The target is a STAS domain-containing protein from Actinomycetota, and the sequence used may represent one domain of it.

Target sequence: MVDFHDEPPFLRCSGDEDRTTQSRRRRALSRALRARGELVVDLSELAWADASLMLDLMMVARRLRQVGHGMVLRGAQPQIARLIELVGLHRLPGVRVEPAPA

The binder is a 119-residue nanobody, numbered sequentially rather than by an antibody scheme.

Starting sequence: EVQLVESGGGLVQAGGSLRLFCAASGFTLSDYAIAWLRQAPGKRREWVALIDPDGDTNYAKSVKDRFTISRDNAKNTVSLQMNSLKPEDTAIYFCAKMDVLRIGPRSSWGQGTQVTVSS

The predicted pose of the binder on its target:
């Protein structure tokens, strides 16, 4: 599941996110594209993902940077952190990675 | 054909131990990061353990120091040693291959093996 909250901009990813769930996250991603500040992406409850979620997040990161906003990837578990590394999401300009709190 | 097959599940008493196996065919396990995930009835699937190609291991907080993931390259298998089992460890356990070139969960894991921990 992918949910967006405004003020402050916050995108929560949880469960399993792959190509079969891609259409279901489209509304949340569309709202994230209009964020008026730095977008926090909370990955702490994301158990598994494929490249489709990563490509969507990369698109959002690039669009936010065009309007001067960054993206923070927060709380990725090791399997998700490995996927982020393999696709290079963490290397995009304006993207920062934070470990899970505590 | 690429396949992962989990085995070793069963019924065990709380405090007991069980060893799960993941056998790969159609690819070399040591070329990929391999994970164990689990899903309890009515709950979301959660990550349990990861072994990467270099042999580095990582564990979910709930299983750290109780579970050990390891790889046998000669047999092309990954195993999960589960010690000090608790009723909350009851779940279907899945072995998954991380492959960023393929999209979709079906190319990423097997059918699962049931673990039931009785109190």
């Amino acid at each position: 599941m992918v949910d967006f909250h405004d003020e402050p901009p916050f995108l929560r990813c949880s469960g399993d996110e792959d190509r079969t769930t891609q259409s279901r996250r489209r509304r949340a991603l569309s709202r994230a594209l209009r964020a008026r500040g730095e977008l926090v992406v909370d990955l702490s409850e994301l158990a598994w993902a494929d490249a489709s979620l990563m490509l969507d997040l990369m698109m959002v990161a690039r669009r936010l940077r065009q309007v001067g906003h960054g993206m923070v990837l927060r709380g990725a578990q090791p399997q998700i952190a490995r996927l982020i590394e393999l696709v290079g999401l963490h290397r995009l300009p304006g993207v920062r990675v934070e470990p899970a709190p505590a | 054909e690429v396949q992962l097959v989990e085995s070793g599940g069963g019924l065990v008493q709380a405090g007991g131990s069980l060893r799960l196996f993941c056998a790969a065919s159609g690819f070399t396990l040591s070329d990929y990061a391999i994970a164990w995930l689990r899903q309890a009835p009515g709950k979301r699937r959660e990550w349990v353990a990861l072994i990467d190609p270099d042999g580095d291991t990582n564990y979910a907080k709930s299983v750290k120091d109780r579970f050990t993931i390891s790889r046998d390259n000669a047999k092309n298998t990954v195993s999960l040693q589960m010690n000090s089992l608790k009723p909350e460890d009851t779940a279907i356990y899945f072995c998954a291959k991380m492959d960023v070139l393929r999209i979709g969960p079906r190319s990423s894991w097997g059918q699962g093996t049931q673990v039931t921990v009785s109190s």

The site combines target loop residues, including D16 and W48, with helical residues such as R19, P78, Q79, L83 and L86. Initially, binder L37, A96, M98 and W109 surround target W48, binder W47 lies against target Q77, P78 and Q79, and binder R45 forms a salt bridge with target D16. All structures and changes in binding are computed, not measured. Each design modifies the current lead, initially the starting sequence.

Design 1 substitutes L to R at position 50, I to T at 103 and S to M at 108, and there is reason to expect weaker binding. In the current lead, L50 rests against target Q79, I103 meets target R19, and S108 grazes target W48. The variant cannot be placed reliably, so its contacts are unknown.

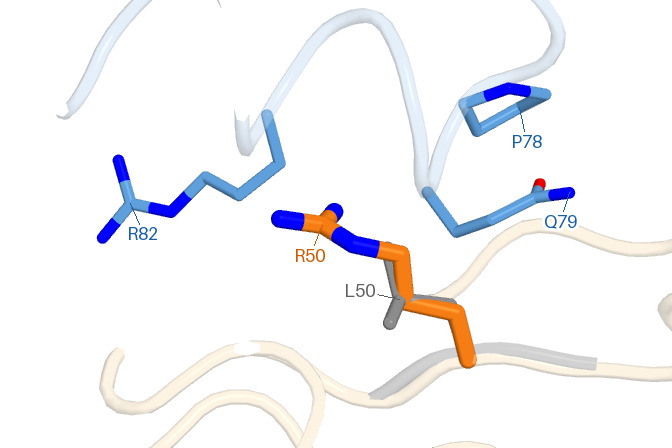
L to R at position 50, overlaid on the earlier pose near target P78, Q79 and R82, with the old side chain gray, the new orange and target residues blue. The close-ups each come from a single predicted structure, whose polar contacts are dashed; some don't hold up in repeat predictions, and the text doesn't count them.

Design 2 combines N to D at position 58 with P to H at 105; in a word, the prediction is worse. Binder N58 originally sits against target P78, while P105 brushes target D18. No dependable pose emerges, but a charge beside the target's nonpolar proline may be unfavorable.

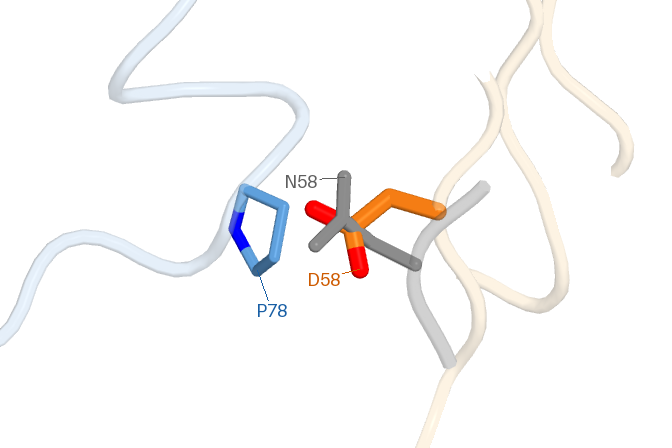
N to D at position 58, beside target P78.

Where N to D at position 58 accompanies M to N at 98, in design 3, predicted affinity slips. Binder M98 spans target W48, Q79 and L83, which the shorter, polar asparagine may fail to do. The new pose is uncertain, however, and either substitution could be responsible.

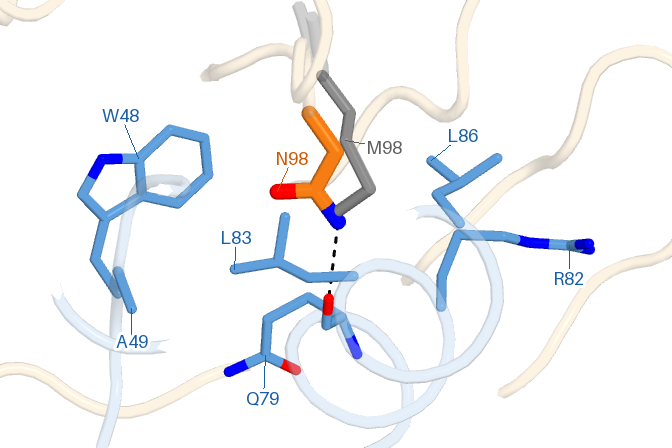
M to N at position 98, among target W48, Q79 and L83.

Design 4 makes three changes: A to I at position 35, K to L at 97 and S to I at 108. The computed outcome is a decline. All three original residues skim target W48. The replacements yield no trustworthy pose, suggesting that hydrophobicity near this ring is not sufficient in itself.

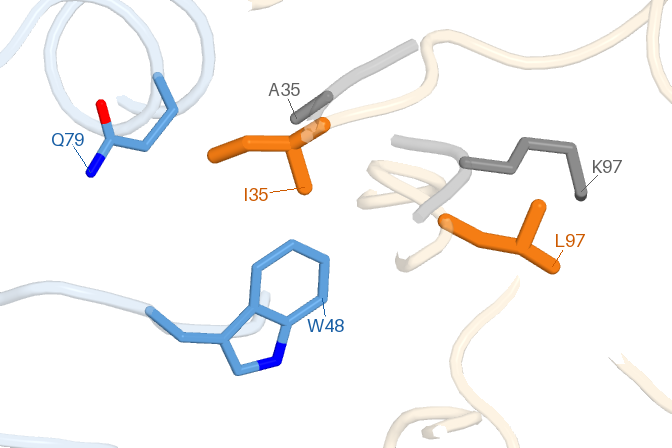
A to I at position 35 and K to L at 97, near target W48 and Q79.

In design 5, L to F at position 50 and K to F at 97 are expected to weaken binding. The replaced residues contact target Q79 and, marginally, target W48. Two rigid rings may be hard to accommodate, although their placement is unresolved. The starting sequence remains the current lead.

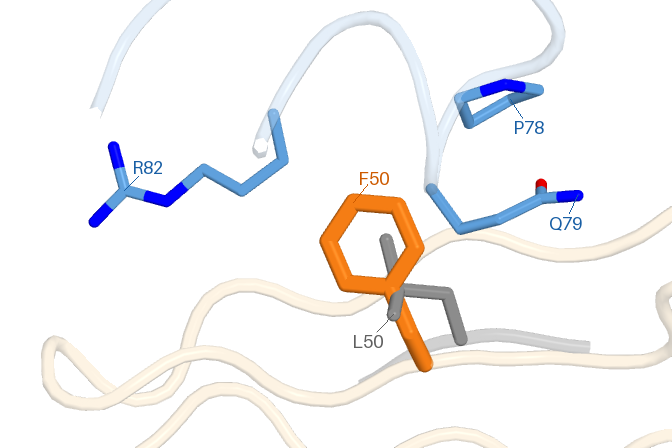
L to F at position 50, near target P78, Q79 and R82.

Design 6 carries M to Q at position 98, I to Y at 103 and P to G at 105, and the predicted verdict is better. Binder Q98 retains contact with target W48 and L83 and adds a hydrogen bond to the backbone of target Q79, consistent with glutamine offering methionine's reach plus a polar tip. Binder Y103 lies against target S52 and L55, whereas I103 met target R19, and binder D52 gains contact with target R82. No substitution can be credited alone, and all three enter the current lead.

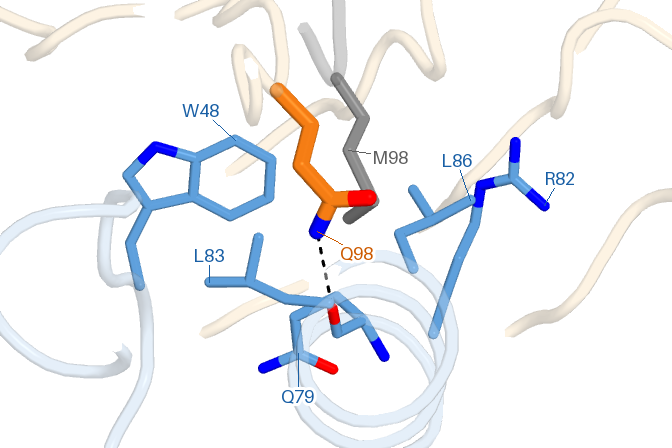
M to Q at position 98, among target W48, Q79 and L83.

With R to P at position 102, in design 7, modelled affinity is roughly preserved. A faint contact with target A51 gives way to packing against target L55, but binder Y103 loses target L55 and binder Q98 loses target L83. Gain and losses may cancel, and the substitution is not kept.

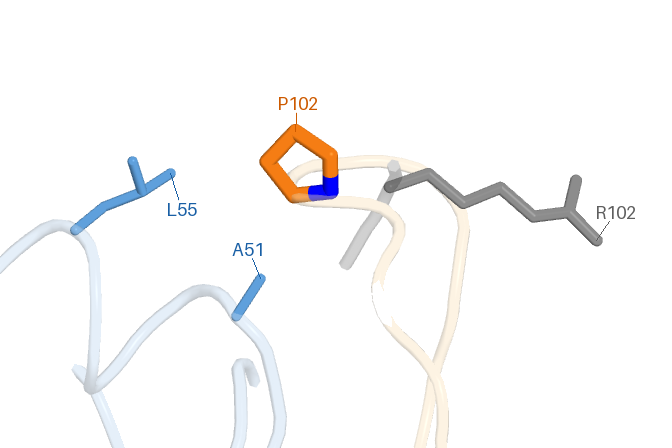
R to P at position 102, near target A51 and L55.

Design 8 introduces A to Y at position 33, Q to D at 98 and G to Y at 104. The predicted result is a large decline. In the current lead, A33 abuts target R82 and G104 brushes target R19 and D50. Tyrosines may crowd these sites, and aspartate would put a shorter, charged side chain beside target W48, unable to donate the hydrogen bond that glutamine makes. Without a reliable pose, both explanations are tentative.

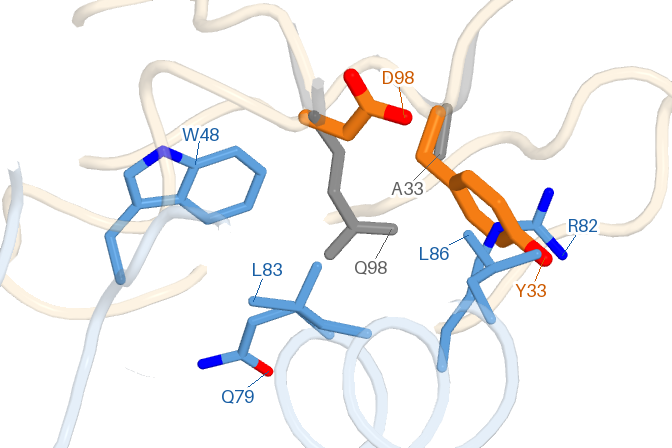
Q to D at position 98 and A to Y at 33, overlaid on the earlier pose near target W48, Q79 and R82.

For design 9, A to L at position 96, there is reason to expect much weaker binding. Binder A96 sits directly against target W48, and the variant has no well-defined placement. Because this substitution is made alone, it suggests that the space beside the ring admits a methyl group but not leucine.

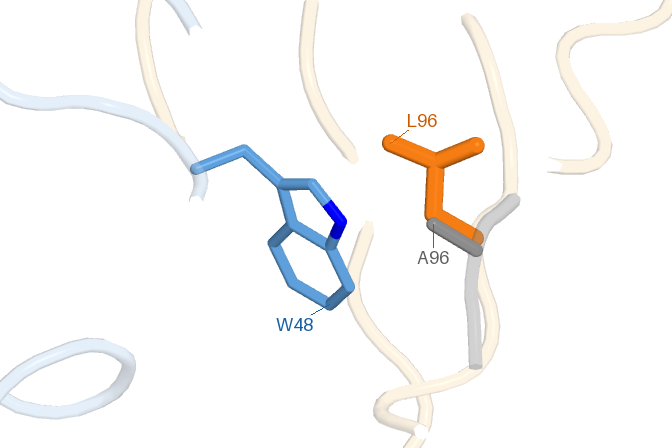
A to L at position 96, beside target W48.

Design 10 brings together L to Q at position 50, D to N at 52 and L to S at 101; the prediction, in a word, is better. Binder Q50 keeps contact with target Q79 but not R82, while binder N52 stays against target R82 without the former salt bridge. Binder S101 grazes target A51, where leucine had no lasting contact. The backbone of binder G105 gains a hydrogen bond to target D50, while Q98 and Y103 lose target L83 and L55, respectively. These mixed changes identify no single cause, and the design becomes the current lead.

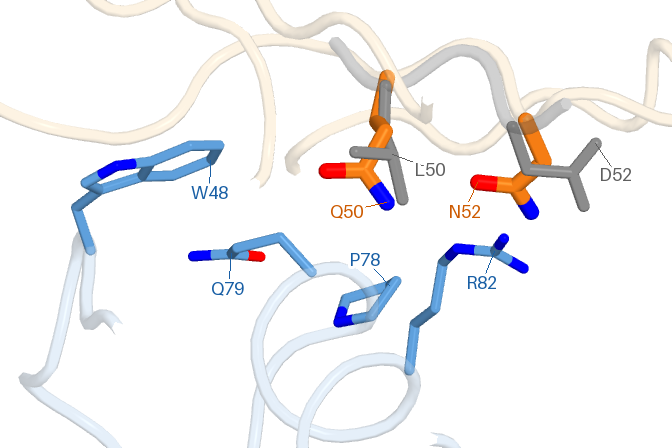
L to Q at position 50 and D to N at 52, near target Q79 and R82.

Where A to G at position 33 is made, in design 11, predicted affinity climbs. Glycine gives up alanine's contact with target R82, binder V100 loses target L83, and the hydrogen bond from binder G105 to target D50 disappears. These losses do not explain the improvement. G33 is carried forward.

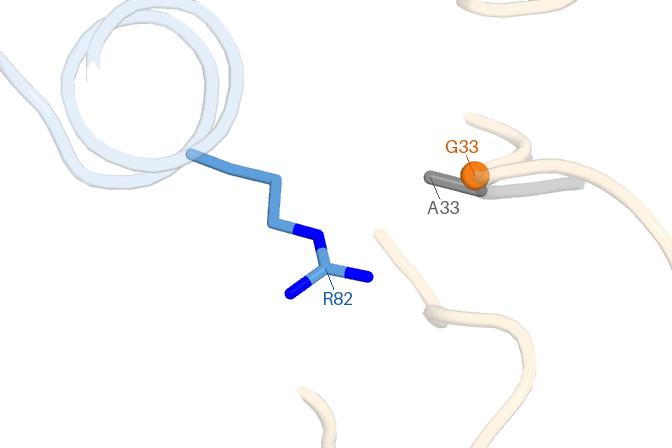
A to G at position 33, near target R82.

Design 12 changes Q to L at position 50, N to D at 52 and Y to D at 103. The modelled outcome is a decline. Binder L50 still meets target Q79, but D52 only skims target R82, and D103 lacks tyrosine's faint contact with target R19. Restoring the acid at 52 therefore does not restore its salt bridge, and the current lead stands.

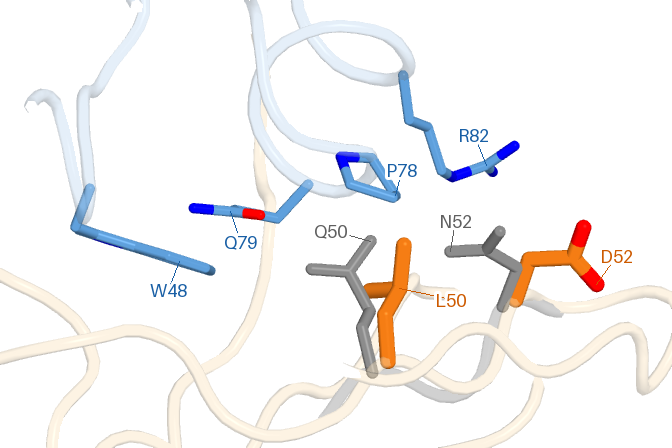
Q to L at position 50 and N to D at 52, near target Q79 and R82.

In design 13, N to Y at position 52, G to A at 104 and R to S at 106 are expected to make binding far weaker. Binder Y52 still contacts target R82, but Q50 shifts from target Q79 to target W48. Position 104 loses a light contact with target R19, which position 106 now brushes instead of target D18, T20 and D50. New salt bridges from binder D54 and D56 to target R82 apparently do not compensate.

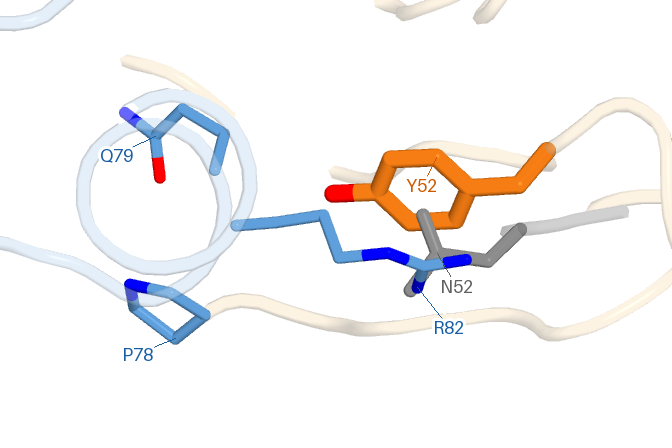
N to Y at position 52, near target P78, Q79 and R82.

Design 14 has only N to Q at position 52, and the computed verdict is far worse. Both amides lie against target R82, so the contacts do not account for the difference. One extra methylene may misplace the amide, a sensitivity to size that would also fit the tyrosine result. N52 is retained.

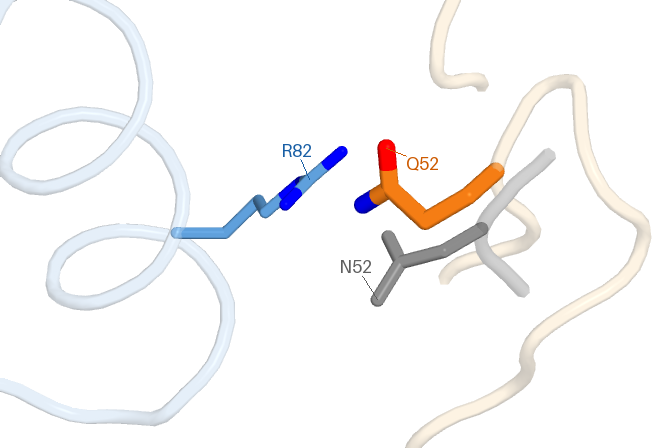
N to Q at position 52, beside target R82.

With G to K at position 105, in design 15, predicted affinity holds about level. Glycine lightly touches target R19 and D50, whereas lysine finds no stable partner and may face solvent. The current lead is unchanged.

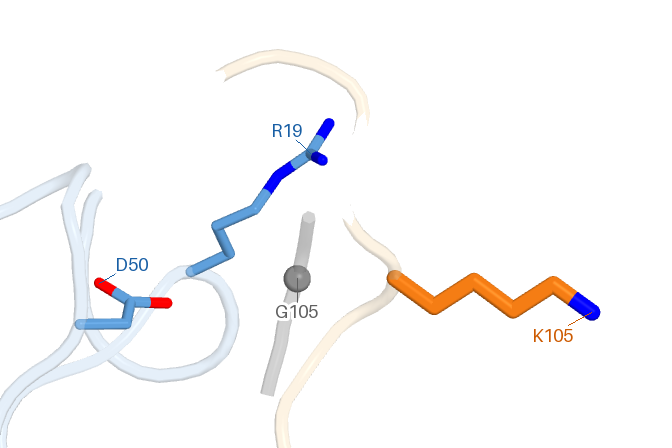
G to K at position 105, near target R19 and D50.

Design 16 makes two changes: L to V at position 29 and V to A at 100. The predicted outcome is an improvement. Neither residue at binder position 29 steadily engages the target, and A100 keeps valine's contact with target L86 while losing target V87. The contacts offer no clear explanation, and the two effects cannot be separated. Both substitutions are kept.

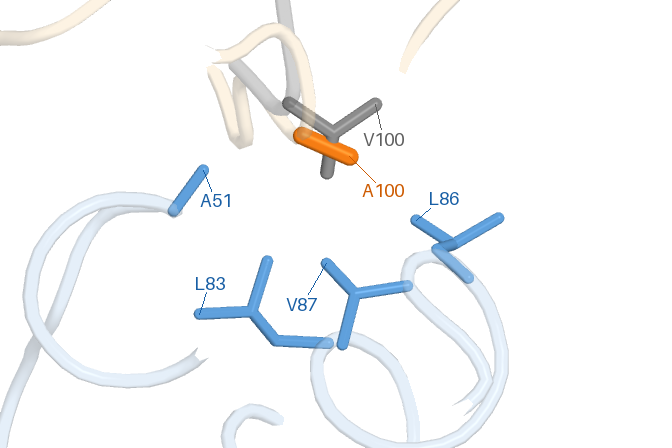
V to A at position 100, near target L83, L86 and V87.

Design 16 is the best overall and is predicted to bind far better than the starting sequence, with a confidently modelled interface. It accumulates V29, G33, Q50, N52, Q98, A100, S101, Y103 and G105.

Final sequence: EVQLVESGGGLVQAGGSLRLFCAASGFTVSDYGIAWLRQAPGKRREWVAQINPDGDTNYAKSVKDRFTISRDNAKNTVSLQMNSLKPEDTAIYFCAKQDASRYGGRSSWGQGTQVTVSS

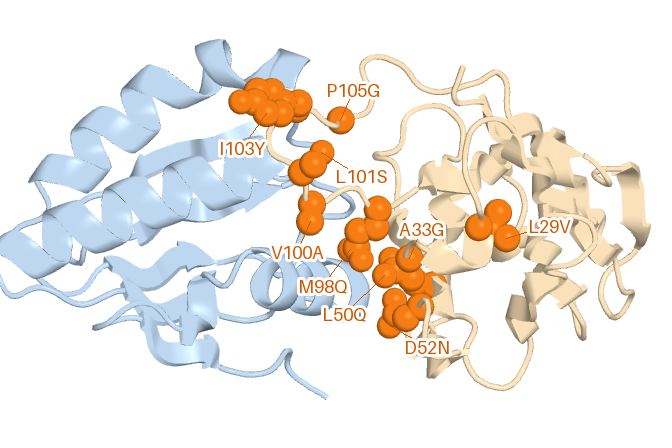
The final complex, with the target pale blue, the binder pale orange and side chains that differ from the start as orange spheres.

The predictions favor a binder that closely encloses target W48, using small A35 and A96 alongside L37, Q98 and W109. At binder position 98 they favor a long, neutral side chain, with glutamine reaching target W48, R82 and L83 and hydrogen bonding to the backbone of target Q79. Along that helix, aromatic binder W47 covers target P78 and Q79, the binder amides N58, Q50 and N52 meet target P78, Q79 and R82, respectively, and small A100 meets target L86. Glycine is preferred to alanine at binder position 33. Binder R44 and R45 form salt bridges with target E45 and D16, although these framework positions are never varied.

The clearest things to avoid are leucine at binder position 96 and glutamine at 52, each an enlargement that alone sharply lowers predicted affinity. Bulky residues at 33 or 50, short polar residues at 98 and aspartate at 58 also appear unfavorable, but are seen only alongside other substitutions. Overall, the predictions favor side chains sized to fit around target W48 and R82 over added bulk or additional salt bridges.